User: Which surface of the target does this nanobody cover? The target is a MerR family transcriptional regulator from Microbacteriaceae, possibly just one domain of it.

Target: MTASLVLALPPRLDLGMVAAASGVHPDLVRRFVDLGLVSARRDDSGRLWFSPAAPGLVRRIVRLHADLSLNYTAVALVIDLLDRIDVLENRRWALR

Starting binder: EVQLVESGGGLVQPGRSLTLSCAASGFILNGYRMGWYRQAPGKQRELVAAIRIVLTYYADSVKGRFTISRDNAKNSIYLQMNSLRPEDTALYYCARMEGTYGGGGDPVWGQGTQVTVSS

Folding the sequences together gives this model.
Amino acid sequence: MTASLVLALPPRLDLGMVAAASGVHPDLVRRFVDLGLVSARRDDSGRLWFSPAAPGLVRRIVRLHADLSLNYTAVALVIDLLDRIDVLENRRWALR
Amino acid sequence: EVQLVESGGGLVQPGRSLTLSCAASGFILNGYRMGWYRQAPGKQRELVAAIRIVLTYYADSVKGRFTISRDNAKNSIYLQMNSLRPEDTALYYCARMEGTYGGGGDPVWGQGTQVTVSS
């Protein structure tokens, strides 16, 4: 009898997994957390956990930095504006 | 476990000030859009102030009187409320809204702290 798969959805990644999947050094991922560019949960032991979408976000941040010559502060502003657009277009469904 | 705990509410006279605090646990606060909401009896809950990575937002009714701030070291946000008016009377909630791209999640609400502005 196989142990039942816990549908732990969404799956979660630790810092090393995000860095490996993004092709960046873990220090850069931590810098993005410190800058607020990437969201993380913290468990009771203090370990950071990320959604499966985090590697894609990390790659996008790096591309914005490289392709548009934006420093990471400017990338933060772009992210804030994109989040604002999402809120306005999706009309507070998360706020109920 | 993700949790938000508000504090700092109370009874004050018009024209006075209060500072509300919201301590977050279970997540790194600065990667999420955070906000203060309020709900007076018989009214809909309304957004009062929000803070993102860089940008802040204020409802017109509080602009110039209220200030939202964040202390990443304490994993907390604050609402400084100056020049309080009777119409500011409400239950004030801290909320975590969506994170940045890739870090989403359901909204999280605190239990609220009561602010009463009355002679």

Reply: The binder's CDR1 loop lies along target residues Val33 to Arg42, CDR2 sits against the target helix around Asp80, and CDR3 reaches both regions and the target's tail. Numbering runs sequentially along each chain, with no antibody scheme. All structures and binding changes here are computed predictions, not measurements.

User: Is Y32R/Y57D likely to make the binder stickier toward the target?

Reply: Yes, it is predicted to be stickier, and it becomes the template, the design that further mutations build on. In CDR1, Tyr32 rests against target Ser39, and Arg32 adds a hydrogen bond to that contact. In CDR2, Tyr57 has no stable partner, whereas Asp57 forms a salt bridge with target Arg84. Binder Arg52 also pairs with target Asp83, although binder Gly26 and Ile28 let go of target Arg42. Better charge matching may explain the gain, but neither mutation can take sole credit.

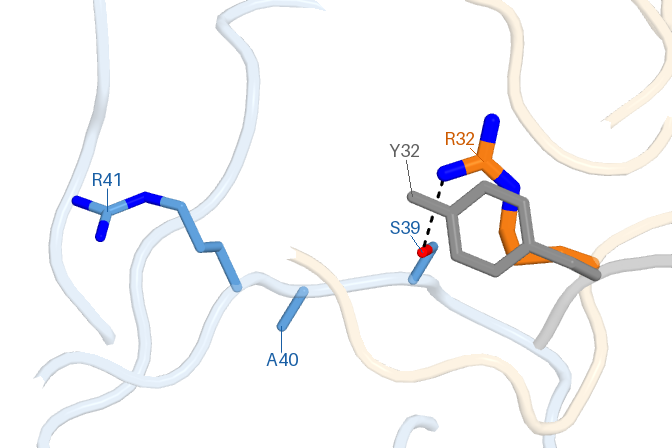
Y32R beside target Ser39, Ala40 and Arg41, with the old side chain gray, the new one orange and target residues blue. Only one of the repeated predictions is pictured each time, with dashes for its possible hydrogen bonds; some don't hold up in repeat predictions, and the text doesn't count them.

User: How would binding shift if the binder took on V54Y?

Reply: It would likely weaken a great deal. Val54 in CDR2 nestles against target Leu77 and Asp80. Tyrosine keeps the backbone hydrogen bond to Asp80, but its packing moves to target Thr73, Ala76 and Leu77. The ring may be too bulky to sit well against this helix.

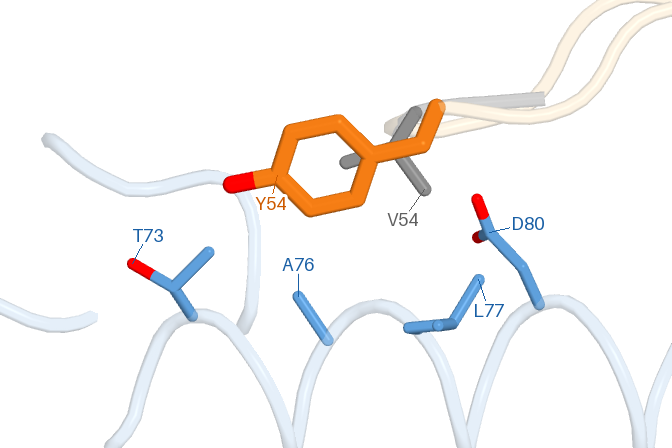
V54Y with target Thr73, Ala76, Leu77 and Asp80.

User: Quick sanity check on N30S/Y101F: gain, loss, or wash?

Reply: A predicted wash, so the template stays. Serine preserves Asn30's hydrogen bond to the backbone of target Asp34. In CDR3, Tyr101 contacts target Arg60, Ile79 and Leu82, while phenylalanine trades Leu82 for target Leu57, Ile61 and Leu64. That greasy setting plausibly suits a ring without a hydroxyl, yet the pair brings no net benefit.

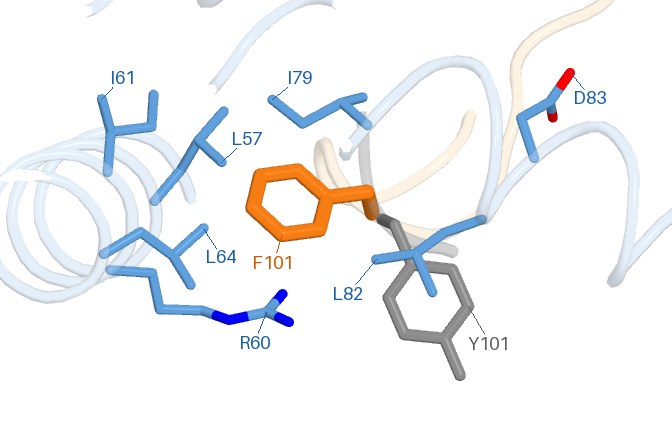
Y101F among target Leu57, Arg60, Ile61, Leu64, Ile79 and Leu82.

User: How would I53A change the binder's engagement with the target?

Reply: It greatly weakens predicted engagement. Ile53 in CDR2 bridges the target's loop at Gly36 and Leu37 and its helix at Ala76, Ile79 and Asp80. Alanine retains only the backbone hydrogen bond to Asp80, presumably because a methyl group cannot fill that largely nonpolar space.

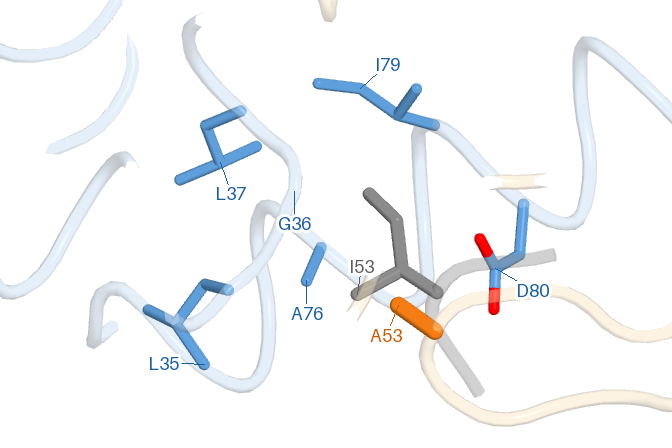
I53A with target Gly36, Leu37, Ala76, Ile79 and Asp80.

User: Does D57E cost us anything in binding?

Reply: Yes, some binding is predicted to be lost. Glutamate still touches target Arg84 but no longer makes Asp57's salt bridge, and binder Arg33 loses its hold on target Asp83. Since the charge is unchanged, the longer side chain probably places the carboxylate less well.

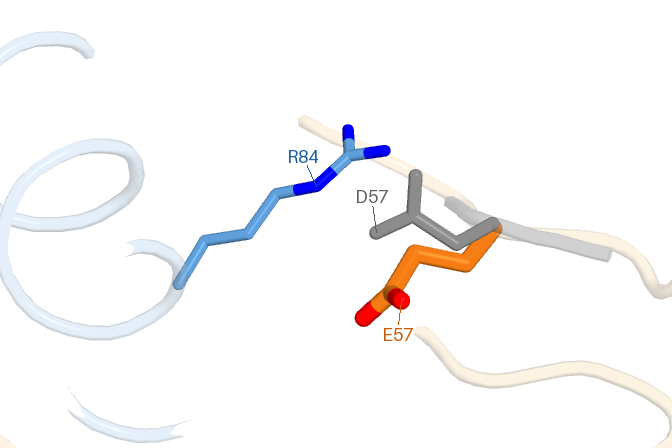
D57E next to target Arg84.

User: Does V54W favour binding or disfavour it?

Reply: The prediction disfavours it. Tryptophan keeps the backbone hydrogen bond to target Asp80 and the contact with Leu77, but leans on target Thr73 where valine leans on Asp80. As with tyrosine, a large ring seems a poor substitute for a compact side chain.

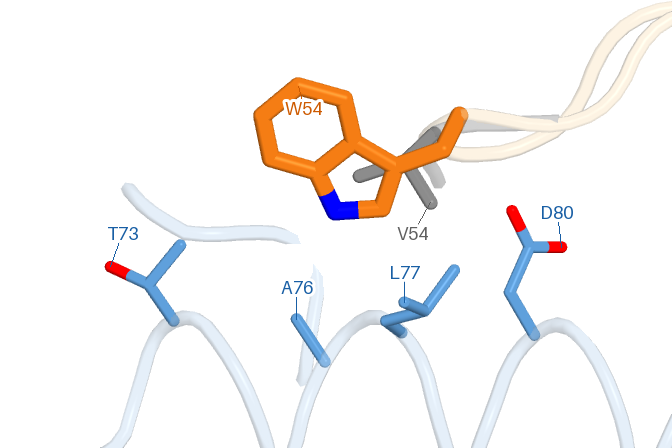
V54W with target Thr73, Ala76, Leu77 and Asp80.

User: Is R32L/T100H likely to make the binder stickier?

Reply: No, likely less sticky. Leu32 stays against target Ser39, but its side chain cannot make arginine's hydrogen bond. In CDR3, Thr100 hydrogen-bonds to target Asp86, whereas histidine only grazes target Asp83. Either lost bond could matter, and this variant does not separate them.

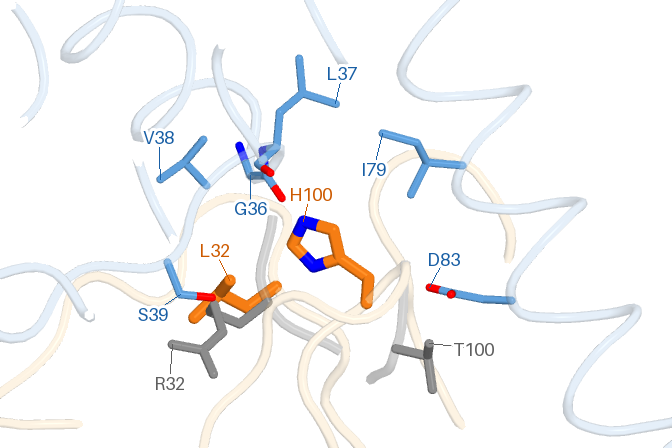
R32L/T100H near target Ser39, Ile79 and Asp83, with the old binder laid onto the new pose.

User: How would binding shift with I28E?

Reply: It would likely weaken sharply. Ile28 in CDR1 lies against target Ala40, and their backbones share a hydrogen bond. The variant has no reliable predicted placement, so its contacts are unknown. One possibility is that a charge is costly against this nonpolar spot.

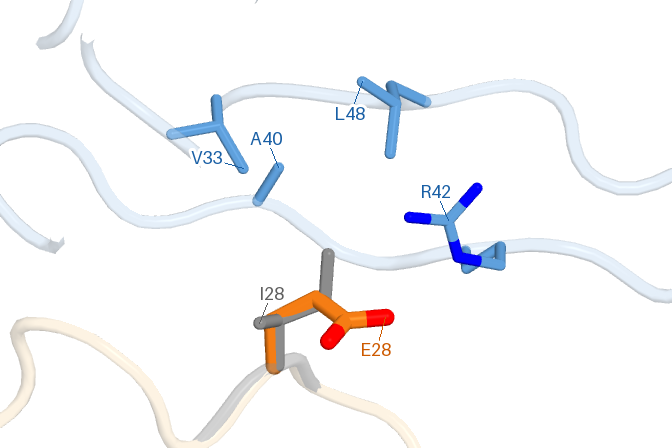
I28E laid onto the earlier design's pose, near target Val33, Ala40, Arg42 and Leu48.

User: Quick check on L55I: gain, loss, or wash?

Reply: A large predicted loss. Leu55 in CDR2 fits along the target helix against Leu77, Asp80, Leu81 and Arg84, and its backbone hydrogen-bonds to Asp80. With isoleucine, the binder cannot be placed with confidence. Branching closer to the backbone may spoil the fit, even though size and greasiness are similar.

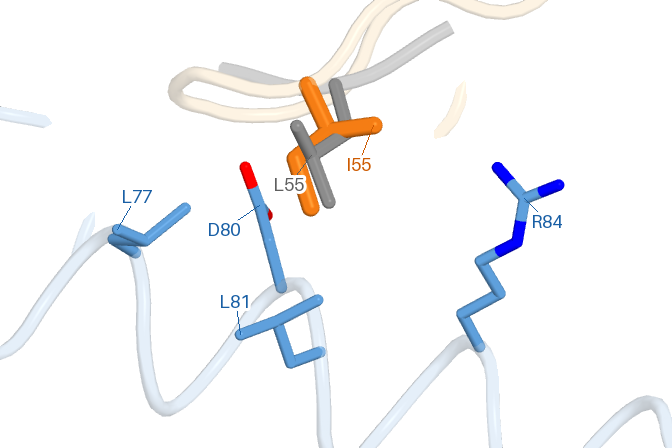
L55I with target Leu77, Asp80, Leu81 and Arg84.

User: How would L29I change engagement with the target?

Reply: It strengthens predicted engagement, and this variant becomes the template. Neither side chain at this CDR1 position contacts the target consistently. Nearby, binder Ile28 gains contact with target Arg41 and Arg42, and binder Arg32 moves its hydrogen bond from target Ser39 to the backbone of Gly36. The benefit may therefore be indirect, through the loop's shape.

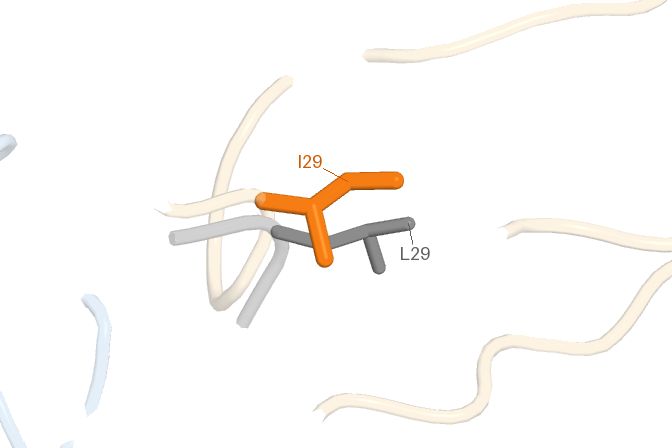
L29I, with no target residue close enough to be drawn.

User: Does L55I cost us anything on this new template?

Reply: Yes, predicted binding again drops steeply. Leu55 holds the same stretch of target helix, and isoleucine again leaves no trustworthy arrangement to inspect. The CDR1 mutation does not appear to relax the preference for leucine here.

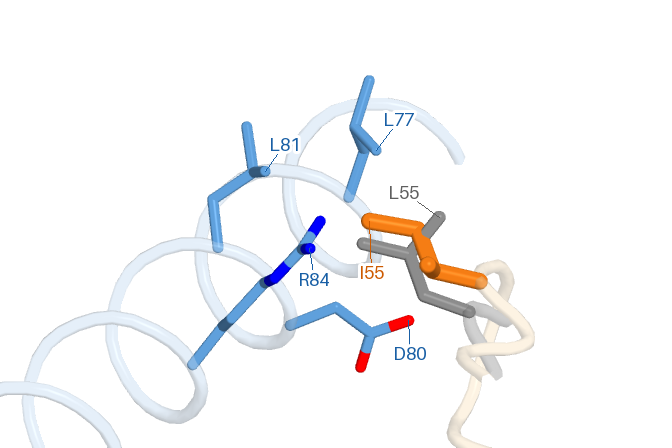
L55I beside target Leu77, Asp80, Leu81 and Arg84.

User: Does I28F favour binding or disfavour it?

Reply: It is predicted to disfavour binding strongly. Ile28 rests on target Ala40, Arg41 and Arg42, while phenylalanine just brushes Ala40 and loses the backbone hydrogen bond there. Binder Asn30 also releases target Asp34. Being hydrophobic is apparently not enough, and the ring may push CDR1 out of position.

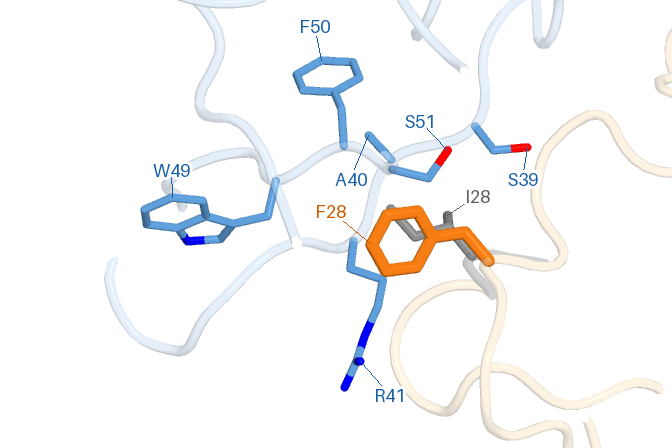
I28F near target Ala40, Arg41 and Trp49, with the old binder laid onto the new pose.

User: Is R32K likely to make the binder stickier?

Reply: No, likely much less sticky. Lysine keeps the positive charge and the contact with target Ser39, but loses the hydrogen bond to the backbone of target Gly36. This suggests that the reach and geometry of arginine's guanidinium group matter beyond its charge.

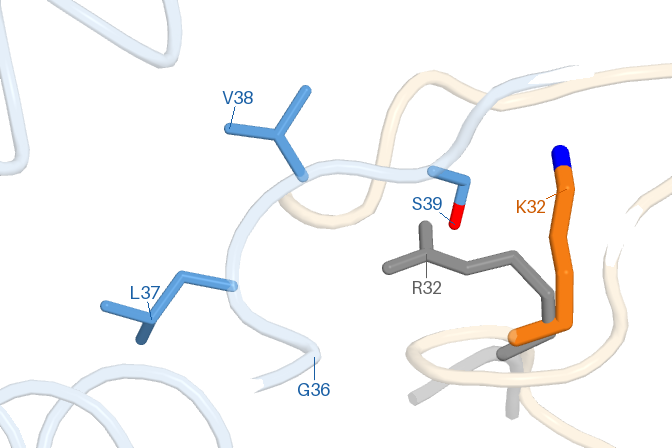
R32K with target Gly36, Leu37, Val38 and Ser39.

User: How would binding shift if the binder took on V54M?

Reply: It would probably weaken greatly. Methionine still meets target Leu77, but valine's backbone hydrogen bond to target Asp80 disappears. The whole binder shifts, and its Ile28 comes away from target Ala40. A flexible chain thus fares poorly too, which points to limited room at this position.

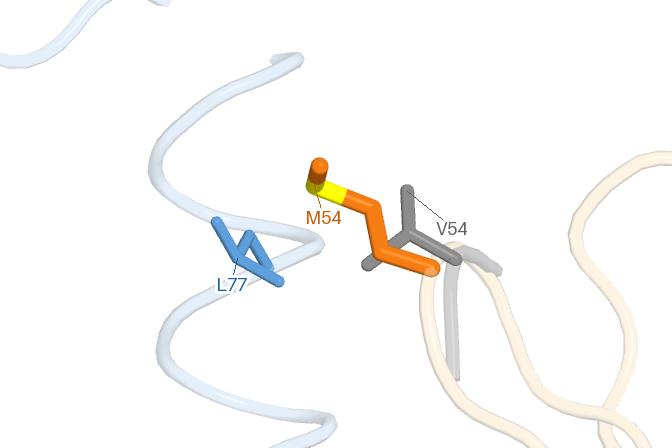
V54M beside target Leu77, with the old binder laid onto the new pose.

User: Sanity check on N30V: gain, loss, or wash?

Reply: A heavy loss in predicted binding. Asn30 hydrogen-bonds to the backbone of target Asp34, while valine merely skims target Val33, Asp34 and Gly36. Its side chain has no hydrogen-bond donor, so CDR1 probably loses an anchor.

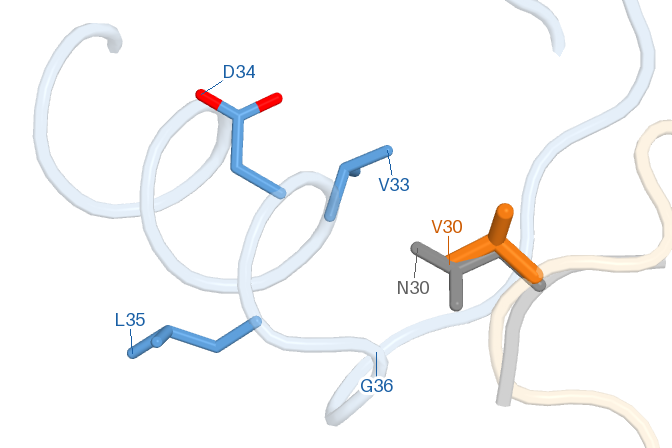
N30V with target Val33, Asp34, Leu35 and Gly36.

User: How would I28V/N30Q change the binder's engagement?

Reply: Modelled engagement becomes much weaker. Gln30 preserves the hydrogen bond to target Asp34, but the shorter Val28 hardly reaches target Ala40 and loses the backbone bond to it. The binder shifts, and its Arg32 no longer bonds to target Gly36. The contacts cast suspicion on valine, though glutamine's extra length could also contribute.

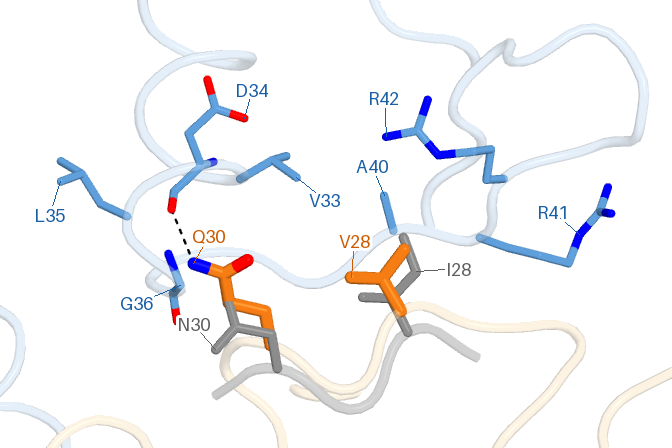
I28V/N30Q with target Asp34, Gly36, Ala40, Arg41 and Arg42.

User: Does G26L cost us anything in binding?

Reply: No, it is predicted to gain binding, and it joins the template. Gly26 in CDR1 only grazes target Arg41, and leucine makes similarly faint contact with target Arg41 and Arg42. Binder Ile28 even loses its contact with Arg41. These contacts do not explain the gain.

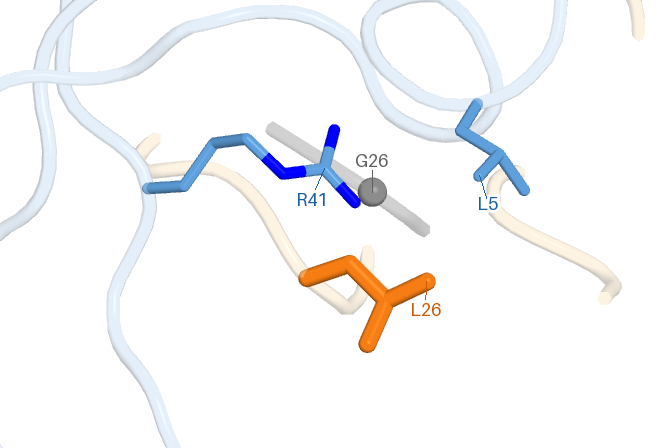
G26L near target Leu5 and Arg41.

User: Does G31Y favour binding or disfavour it?

Reply: The prediction strongly disfavours it. Gly31 in CDR1 lightly touches target Gly36, and the tyrosine variant has no dependable bound structure. There may be no room for a ring, or the loop may need glycine's backbone freedom.

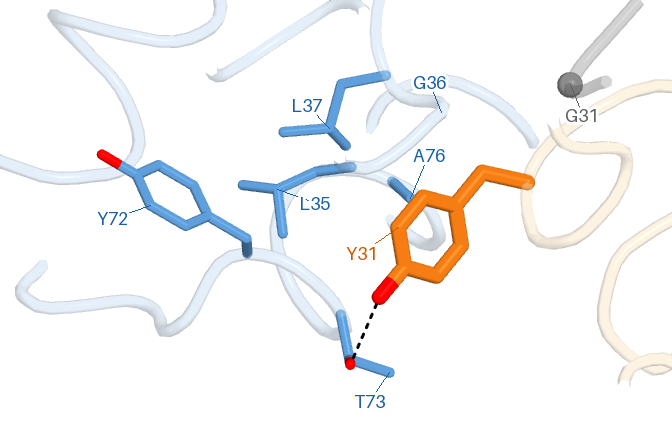
G31Y with target Leu35, Gly36, Leu37, Tyr72 and Ala76.

User: Is M97L likely to make the binder stickier?

Reply: No, it is expected to be far less sticky. Both side chains lie against target Trp93, but elsewhere in CDR3, Pro107 leaves that tryptophan and Gly99 loses its backbone hydrogen bond to target Asp83. Binder Arg32 also switches its bond from target Gly36 back to Ser39. Branched leucine may unsettle a loop that accommodates the slimmer methionine.

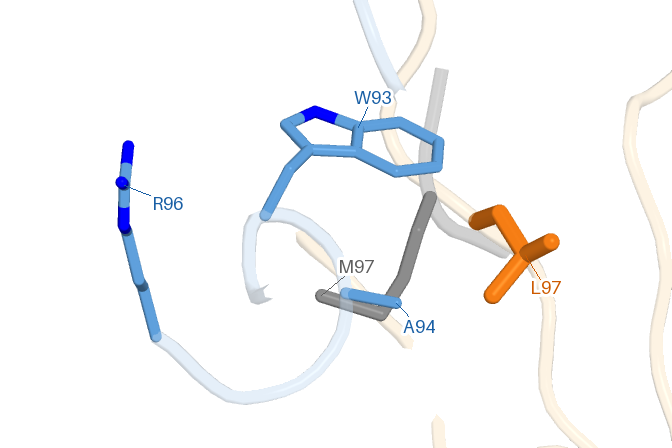
M97L with target Trp93, Ala94 and Arg96.

User: Which design comes out best overall?

Reply: The template carrying G26L/L29I/Y32R/Y57D. It is predicted to bind far better than the starting nanobody, and its interface is modelled with confidence.

Final binder: EVQLVESGGGLVQPGRSLTLSCAASLFIINGRRMGWYRQAPGKQRELVAAIRIVLTDYADSVKGRFTISRDNAKNSIYLQMNSLRPEDTALYYCARMEGTYGGGGDPVWGQGTQVTVSS

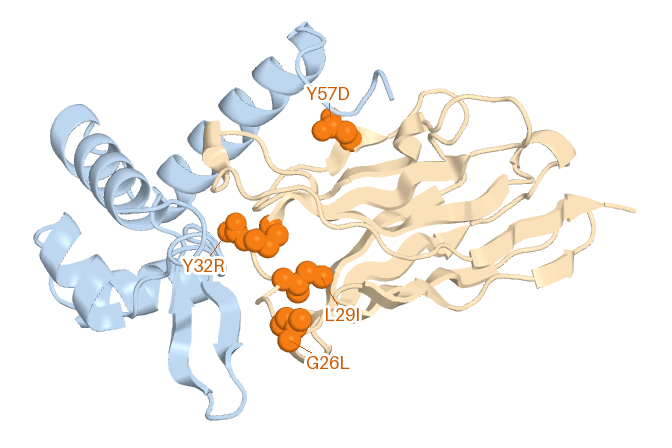
The whole final complex, with the target pale blue, the binder pale orange and side chains that differ from the start as orange spheres.

User: So what does this target want from a binder?

Reply: Against the target helix around Asp80, the predictions favour closely fitted aliphatic side chains in CDR2: Ile53, a compact Val54 and Leu55, each also bonding to Asp80 through its backbone. Beside them, they favour complementary charges, with binder Asp57 facing target Arg84 and binder Arg52 facing target Asp83, though Arg52 itself is never varied.

Along the target's loop and strand, they favour binder Ile28 against Ala40, and hydrogen-bond donors that reach the target backbone: binder Asn30 to Asp34 and Arg32 to Gly36. CDR1 also does better with Gly31 kept and with Leu26 and Ile29, despite little direct contact. In CDR3, methionine is preferred over leucine against target Trp93, while Phe101 is tolerated, at least together with Ser30.

The predictions argue against added bulk at binder positions 31 and 54, trimming Ile53, a charge or ring at 28, and a nonpolar residue at 30. Even conservative mutations such as L55I, R32K, D57E and M97L reduce predicted binding, so side-chain length and branching appear to matter here along with chemical class.